# Mutating a minibinder against bleomycin resistance protein

The target is a bacterial bleomycin resistance protein.

Target sequence: MNIIPSMRCRDVARSVAFYTTVLDFKHHGTWPETGSPSFGIVSREGAELHLSSHSGDGTFGNVASVLVHDIDHLFQQYVARGLNTTSKMDSPVHQGPTDQTWGTREFYVDDPDGNTLRFVQRPA

Starting binder: QSKLEQILEKAKEELKDLSEEEREKKKKKTEKKLEKEYEKEADKIENKYAHLINADDEDLSEDEQEEKEDVLYTLFKLMKLFGYQKYRLYKINQ

Structure prediction before any mutation:
């Protein structure tokens, strides 16, 4: 059984550009292809996200966790793709993978609309 | 189960045991079926509620504005369902 997070977006095309360019997601389509409101689908390595600009599709600031392996390698790939790590200088987890007191290693990424992906590596 | 979903489920069965060339032809045909069904269903809703959809909001009562918003959201959900079936079709040969 899987969960598909829905991320509220002000502009789905802008969000698609962020998820594909910075986070290496694949874009599967946006409907309608132009205009608003719209709905998009992106995915990467089995993680699927829905992107919606419709006011009935949740609120901004949604949070979803993504379970990953080799989180340090993933973070370096995202930095090489242009991930901004300096926008929240009072938040170590936004600056890079950080060991959490509850036993995971995590980093957070905010999308253009303030939704957050939490990348999580569980203990081995 | 919606007719859009039924079209995709039937396509999943029909795509079994086909060559790659035959599958691509069937996928394109299925995509056209999905589009045609989506347009048919969207037209039904748009025609039924044309008096709300085509009116300026200032000419509508508060209750009518709420009904218009519900109808527009229904059309948006139908479009999402259509887009999702196209995505599922793409994934069949992944």
């Amino acid at each position: 059984m899987n969960i598909i997070p829905s991320m509220r977006c002000r502009d789905v095309a802008r969000s698609v550009a962020f998820y594909t360019t910075v986070l290496d997601f694949k874009h599967h389509g946006t409907w309608p292809e132009t205009g608003s409101p719209s709905f998009g689908i992106v995915s990467r390595e089995g993680a699927e996200l829905h992107l919606s600009s419709h006011s009935g599709d949740g609120t901004f600031g949604n949070v979803a966790s993504v379970l990953v392996h080799d989180i340090d390698h993933l973070f370096q790939q995202y930095v090489a793709r242009g991930l901004n790590t300096t926008s929240k200088m009072d938040s170590p987890v936004h600056q890079g993978p950080t060991d959490q007191t509850w036993g995971t290693r995590e980093f957070y990424v905010d999308d253009p609309d303030g939704n957050t992906l939490r990348f999580v590596q569980r203990p081995a | 189960q919606s007719k859009l979903e039924q079209i995709l489920e039937k396509a999943k069965e029909e795509l079994k045991d086909l060559s790659e060339e035959e599958r691509e032809k069937k996928k394109k045909k299925t995509e056209k079926k999905l589009e045609k069904e989506y347009e048919k269903e969207a037209d039904k809703i748009e025609n039924k509620y044309a008096h709300l959809i085509n009116a300026d909001d200032e000419d509508l009562s508060e209750d009518e504005q709420e009904e218009k918003e519900d109808v527009l959201y229904t059309l948006f959900k139908l479009m999402k369902l259509f887009g999702y079936q196209k995505y599922r079709l793409y994934k069949i040969n992944q």

All structures and binding outcomes here are computed predictions, not laboratory measurements.

## 1. Y87V

In the Y87V variant, predicted recognition of the target is far poorer than in the starting design. Y87, on binder helix 3, lies against target H28, I41 and E48 and hydrogen-bonds to E48. Valine has neither the reach nor the hydroxyl, which may be why no reliable binding mode emerges. Y87 stays.

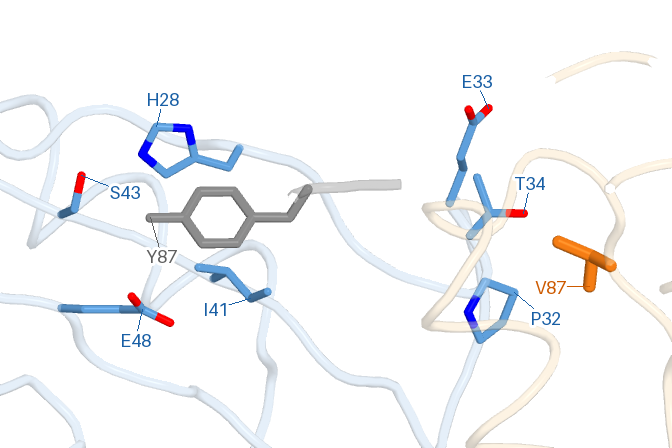
Y87V overlaid on the earlier pose near target H28, I41 and E48, with the old side chain gray, the new one orange and target residues blue. In every panel, a dashed line is a polar contact in that particular model; the text counts only contacts that most of the models share.

## 2. K80V

K80V yields a binder expected to grip the target far less firmly than the running best. On helix 3, K80 rests against target F39 while its amine forms a salt bridge with D57. Short, uncharged valine seems unsuited to either job, and the complex cannot be placed with confidence.

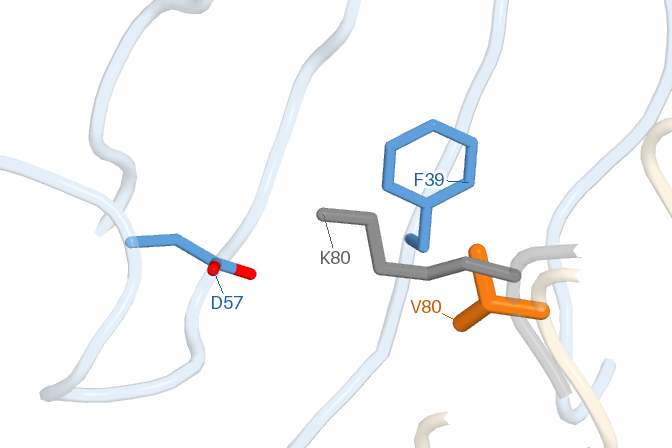
K80V with target F39 and D57.

## 3. F76E/Y90W

F76E/Y90W is predicted to impair binding severely, and the pose becomes uncertain. Both sites are on helix 3: F76 nestles among target P37, S38, F39 and H54, while Y90 touches H28 and hydrogen-bonds to K26. Burying a glutamate near D57 could be costly, but this candidate alone cannot separate the mutations. Neither is kept.

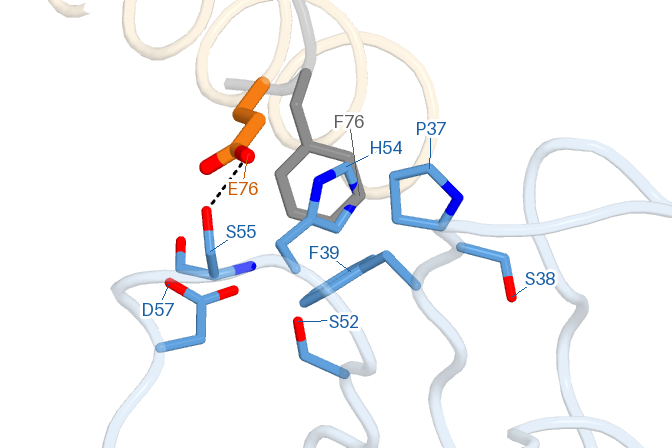
F76E with target P37, S38, F39, H54 and D57.

## 4. Y73F/K80R

With Y73F/K80R, modelled recognition falls far below the running best, leaving no dependable pose. Y73, also on helix 3, contacts target H54 and G56 and hydrogen-bonds to the G56 backbone. Phenylalanine lacks that hydroxyl, and arginine keeps the charge of K80 but is bulkier. Either change could be responsible.

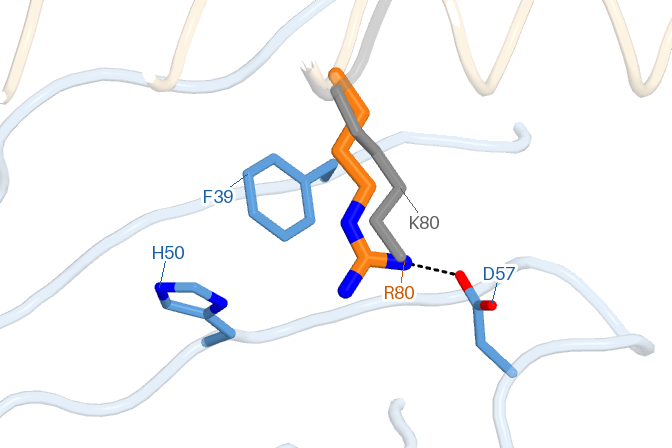
K80R with target F39, H50 and D57.

## 5. Y90W

Y90W alone gives a firmer predicted grip and becomes the running best. The tyrosine's hydrogen bond to target K26 disappears, and tryptophan lies against both K26 and H28. Its broader ring plausibly covers the lysine's hydrocarbon stem and the histidine well enough to repay that loss. This also points to F76E as the problem in candidate 3.

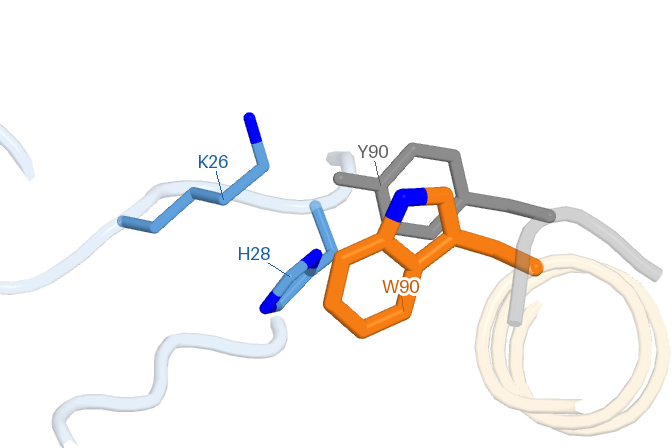
Y90W with target K26 and H28.

## 6. E31D/H51Y

E31D/H51Y is predicted to improve binding, and both mutations are carried forward. These binder positions are on helix 2, and neither makes lasting contact with the target before or after. The contacts therefore do not explain the gain, and neither mutation can be credited individually.

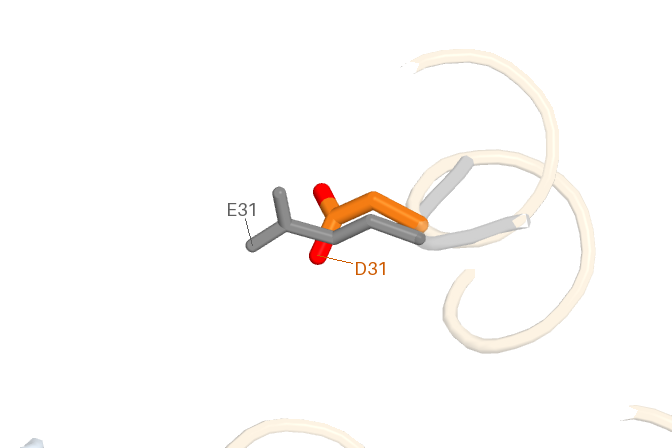
E31D, with no target residue close enough to draw.

## 7. F76Y

The F76Y variant is predicted to recognize the target far less well than the running best, with no trustworthy pose. The only addition is a hydroxyl on the ring that fits against target P37, S38, F39 and H54. This pocket may lack room for it, or may bury it without a good partner.

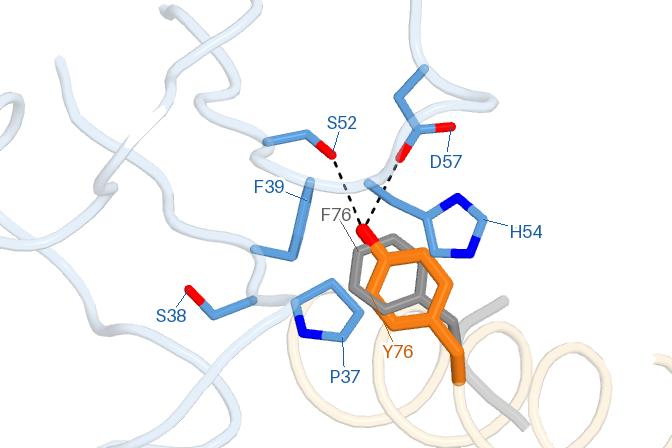
F76Y with target P37, S38, F39, S52 and H54.

## 8. M79F

M79F gives a much weaker computed grip than the running best. M79, on helix 3, leans on target W31 and P32. A flexible methionine can mold itself to those rings, whereas rigid phenylalanine may clash. That remains an inference, since the variant's placement is unreliable.

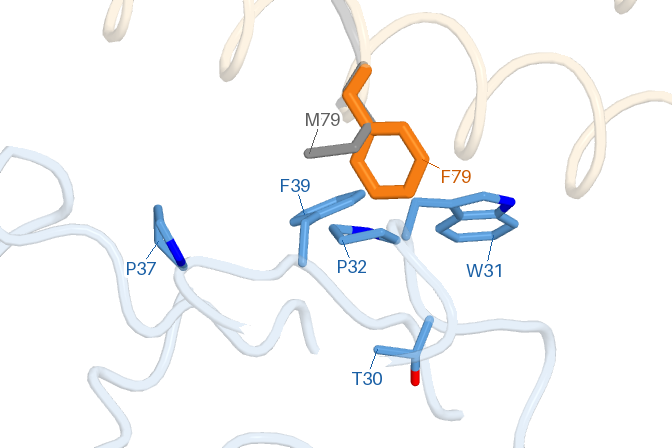
M79F overlaid on the earlier pose near target W31, P32 and F39.

## 9. K80M

K80M is expected to impair binding greatly. Methionine preserves the contact with target F39 but loses the D57 salt bridge. New contacts elsewhere, binder Y84 with target I4 and binder K91 with target E48, do not compensate. Together with K80V, this suggests that the position needs its positive charge as well as its length.

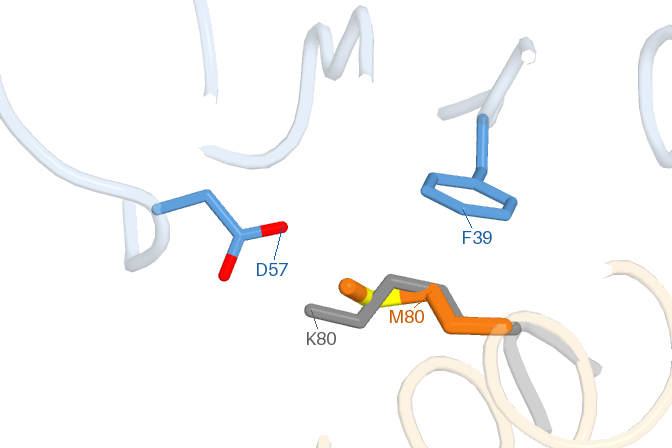
K80M with target F39 and D57.

## 10. Y73A

In the Y73A variant, predicted recognition is poorer than in the running best. There, Y73 covers target H54 and G56 and hydrogen-bonds to D57, while alanine only grazes H54. Losing both ring and hydroxyl likely loosens the hold on this target loop, so tyrosine stays.

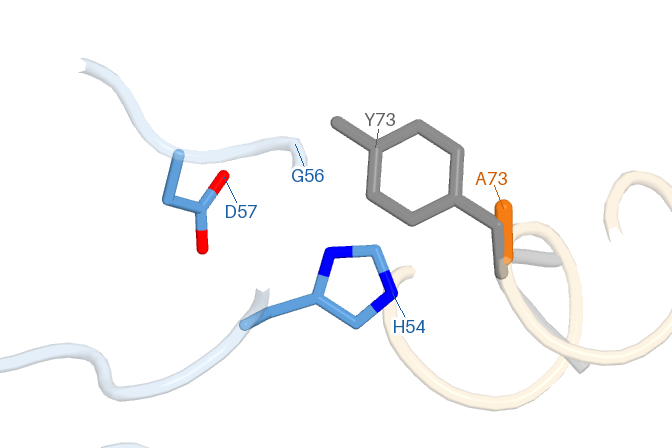
Y73A with target H54, G56 and D57.

## 11. Y84W

Y84W yields a binder expected to hold less firmly than the running best. Y84, on helix 3, contacts target I41 and H50. Tryptophan keeps these and reaches I4, and binder K91 pairs with target E48, but binder Y73 loses its hydrogen bond to D57. The larger ring may nudge the helix out of its preferred position.

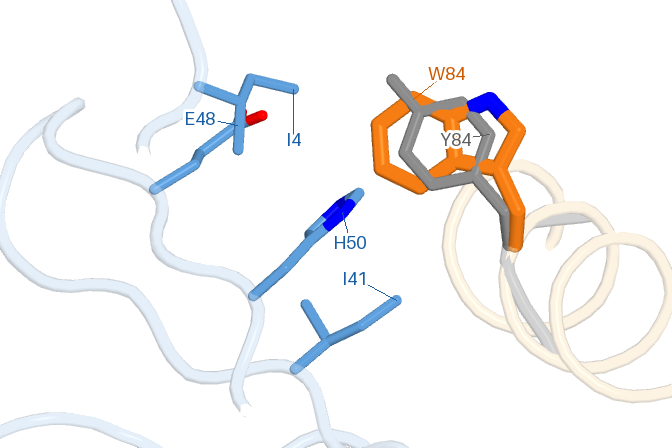
Y84W with target I4, I41, E48 and H50.

## 12. G83A

G83A is predicted to improve binding and joins the running best. Glycine here on helix 3 only brushes target W31 and I41, whereas alanine sits against W31 and F39. Binder Y84 also gains contact with target I4, and binder K91 forms a salt bridge with E48. The methyl group likely fills a small hydrophobic gap, and alanine generally stabilizes a helix better than glycine.

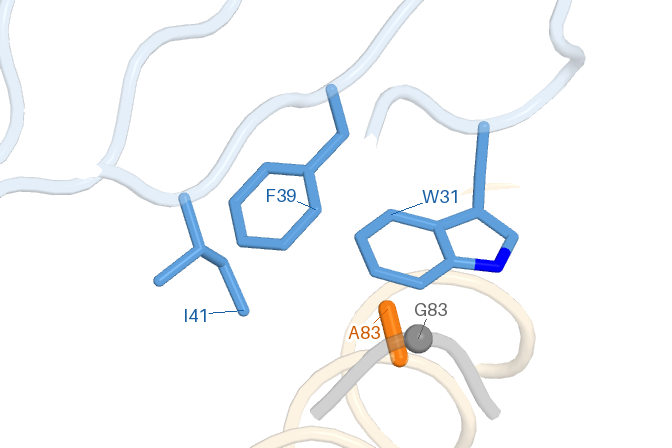
G83A with target W31, F39 and I41.

## 13. T30I/L34F

With T30I/L34F, modelled recognition is about equal to that of the running best. Both binder positions lie on helix 2 and have no persistent target contact in either form, consistent with the lack of effect. The pair is not kept.

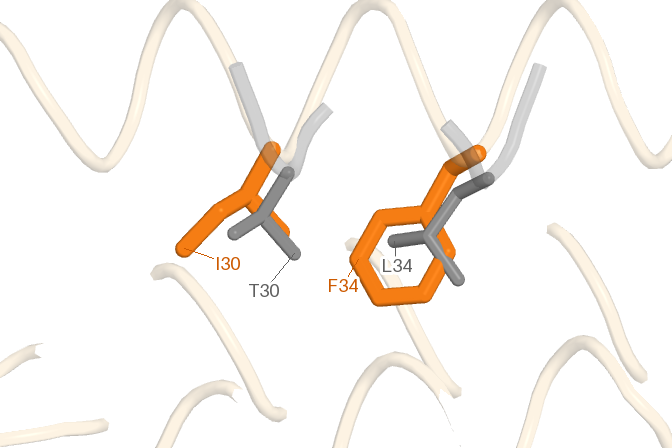
T30I/L34F, with no target residue close enough to draw.

## 14. F76L/K91A

F76L/K91A gives a far weaker predicted grip and no convincing pose. Leucine removes the aromatic face that F76 presents to target P37, S38, F39 and H54. Alanine removes the salt bridge from K91, on helix 3, to target E48. Earlier results make position 76 the likelier cause, but neither mutation is tested alone.

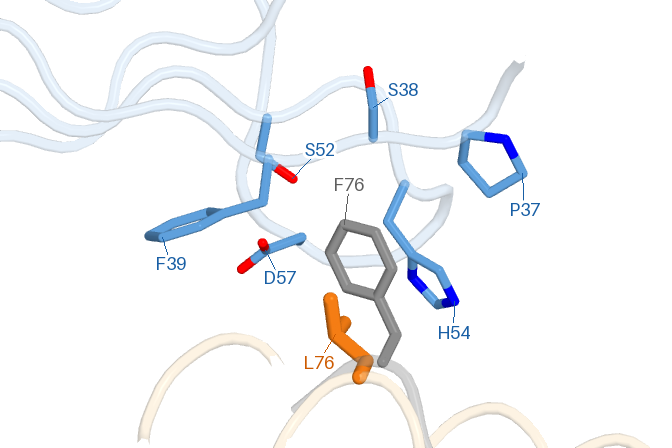
F76L with target P37, S38, F39 and H54.

## 15. Y84R

Y84R makes little difference to predicted binding and is not adopted. Arginine keeps the tyrosine's contact with target H50 but gives up I4. Binder Y87 gains contact with target S43, while both its hydrogen bond and the K91 salt bridge to E48 disappear. Position 84 apparently need not be aromatic, and those bonds to E48 seem dispensable in this setting.

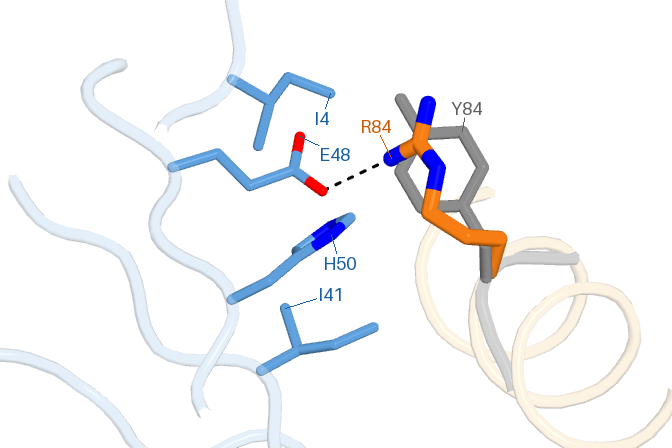
Y84R with target I4, I41, E48 and H50.

## 16. F76W/F82A

In the F76W/F82A variant, computed recognition is far poorer than in the running best. W76 keeps the phenylalanine's neighbors and hydrogen-bonds to target D57, while binder Y73 loses its own bond to D57. On helix 3, F82A removes a contact with target W31, and binder K86 loses touch with W31 too. Crowding at 76, uncovering W31, or both could explain the drop.

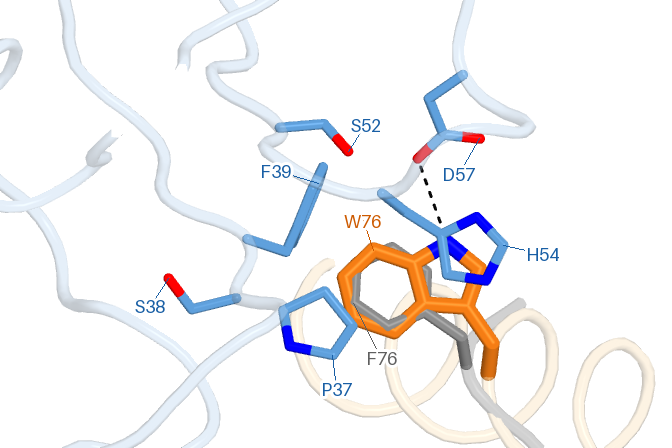
F76W with target P37, S38, F39, H54 and D57.

## 17. K80Q/A83K

K80Q/A83K is predicted to grip far less firmly than the running best, and its position on the target is unresolved. Glutamine cannot reproduce the K80 salt bridge with target D57. Lysine at 83 puts a long, charged chain where a methyl fits against target W31 and F39. Both look unfavorable, though their effects cannot be separated.

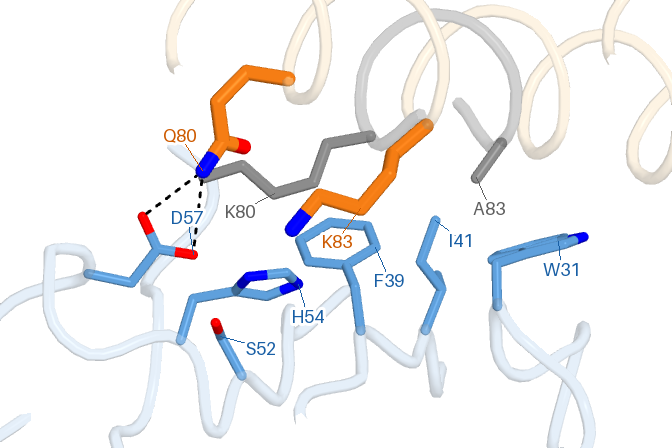
K80Q/A83K with target W31, F39, I41 and D57.

## 18. Y73T/K80S

Y73T/K80S is expected to impair binding severely, with no credible pose. Threonine is likely too short to replace the hydrogen bonds from Y73 to target D57 and the G56 backbone. Serine lacks the charge and reach that K80 brings to D57 and F39. Other substitutions at each site hurt individually, so both may contribute.

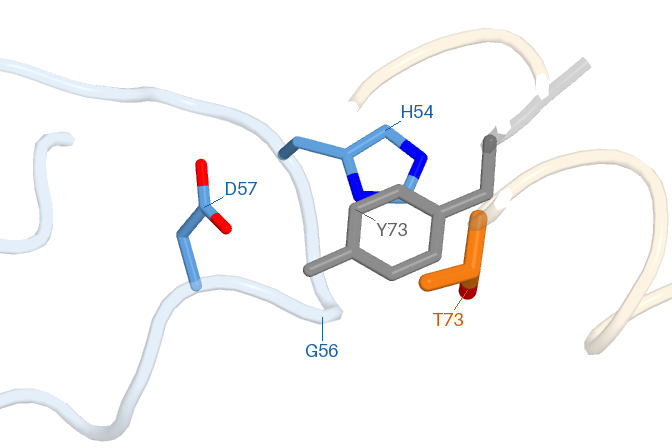
Y73T with target H54, G56 and D57.

## The best design and what the target wants

The best design is candidate 12, carrying E31D/H51Y/G83A/Y90W. Its predicted binding is far better than that of the starting design, and its interface is modelled with confidence.

Final binder: QSKLEQILEKAKEELKDLSEEEREKKKKKTDKKLEKEYEKEADKIENKYAYLINADDEDLSEDEQEEKEDVLYTLFKLMKLFAYQKYRLWKINQ

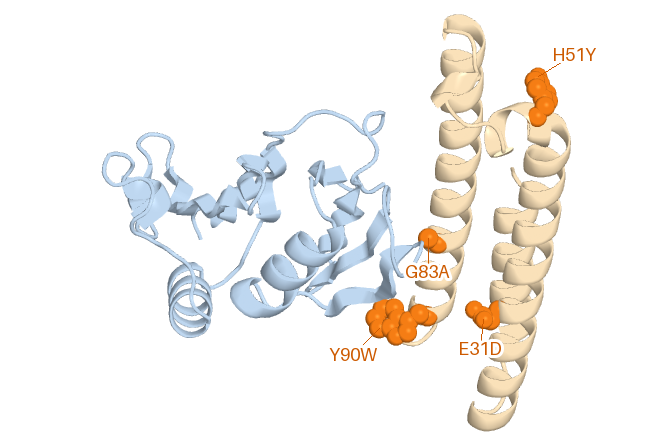
The final complex, with the target pale blue, the binder pale orange and side chains that differ from the start shown as orange spheres.

The predictions favor an interface carried by binder helix 3. At one end, they favor Y73 reaching target G56 and D57, phenylalanine at 76 against P37, S38, F39 and H54, and lysine at 80 lying across F39 to pair with D57. Every candidate that changes 76 or 80 fares far worse, though several carry a second mutation.

In the middle, they favor flexible M79 against target W31 and P32, and a small alanine at 83 against W31 and F39. Binder F82 and K86 also cover W31, but their individual value is untested. Position 84, by target H50, accepts tyrosine or arginine.

At the other end, they favor the long aromatic Y87 across target H28, I41 and E48, and a broad tryptophan at 90 over K26 and H28. The salt bridge from binder K91 to E48 appears less essential than the one from K80 to D57.

The changes to avoid, by these predictions, are shortening Y73 or Y87, adding polarity at 76, neutralizing K80, and placing phenylalanine at 79 or tryptophan at 84.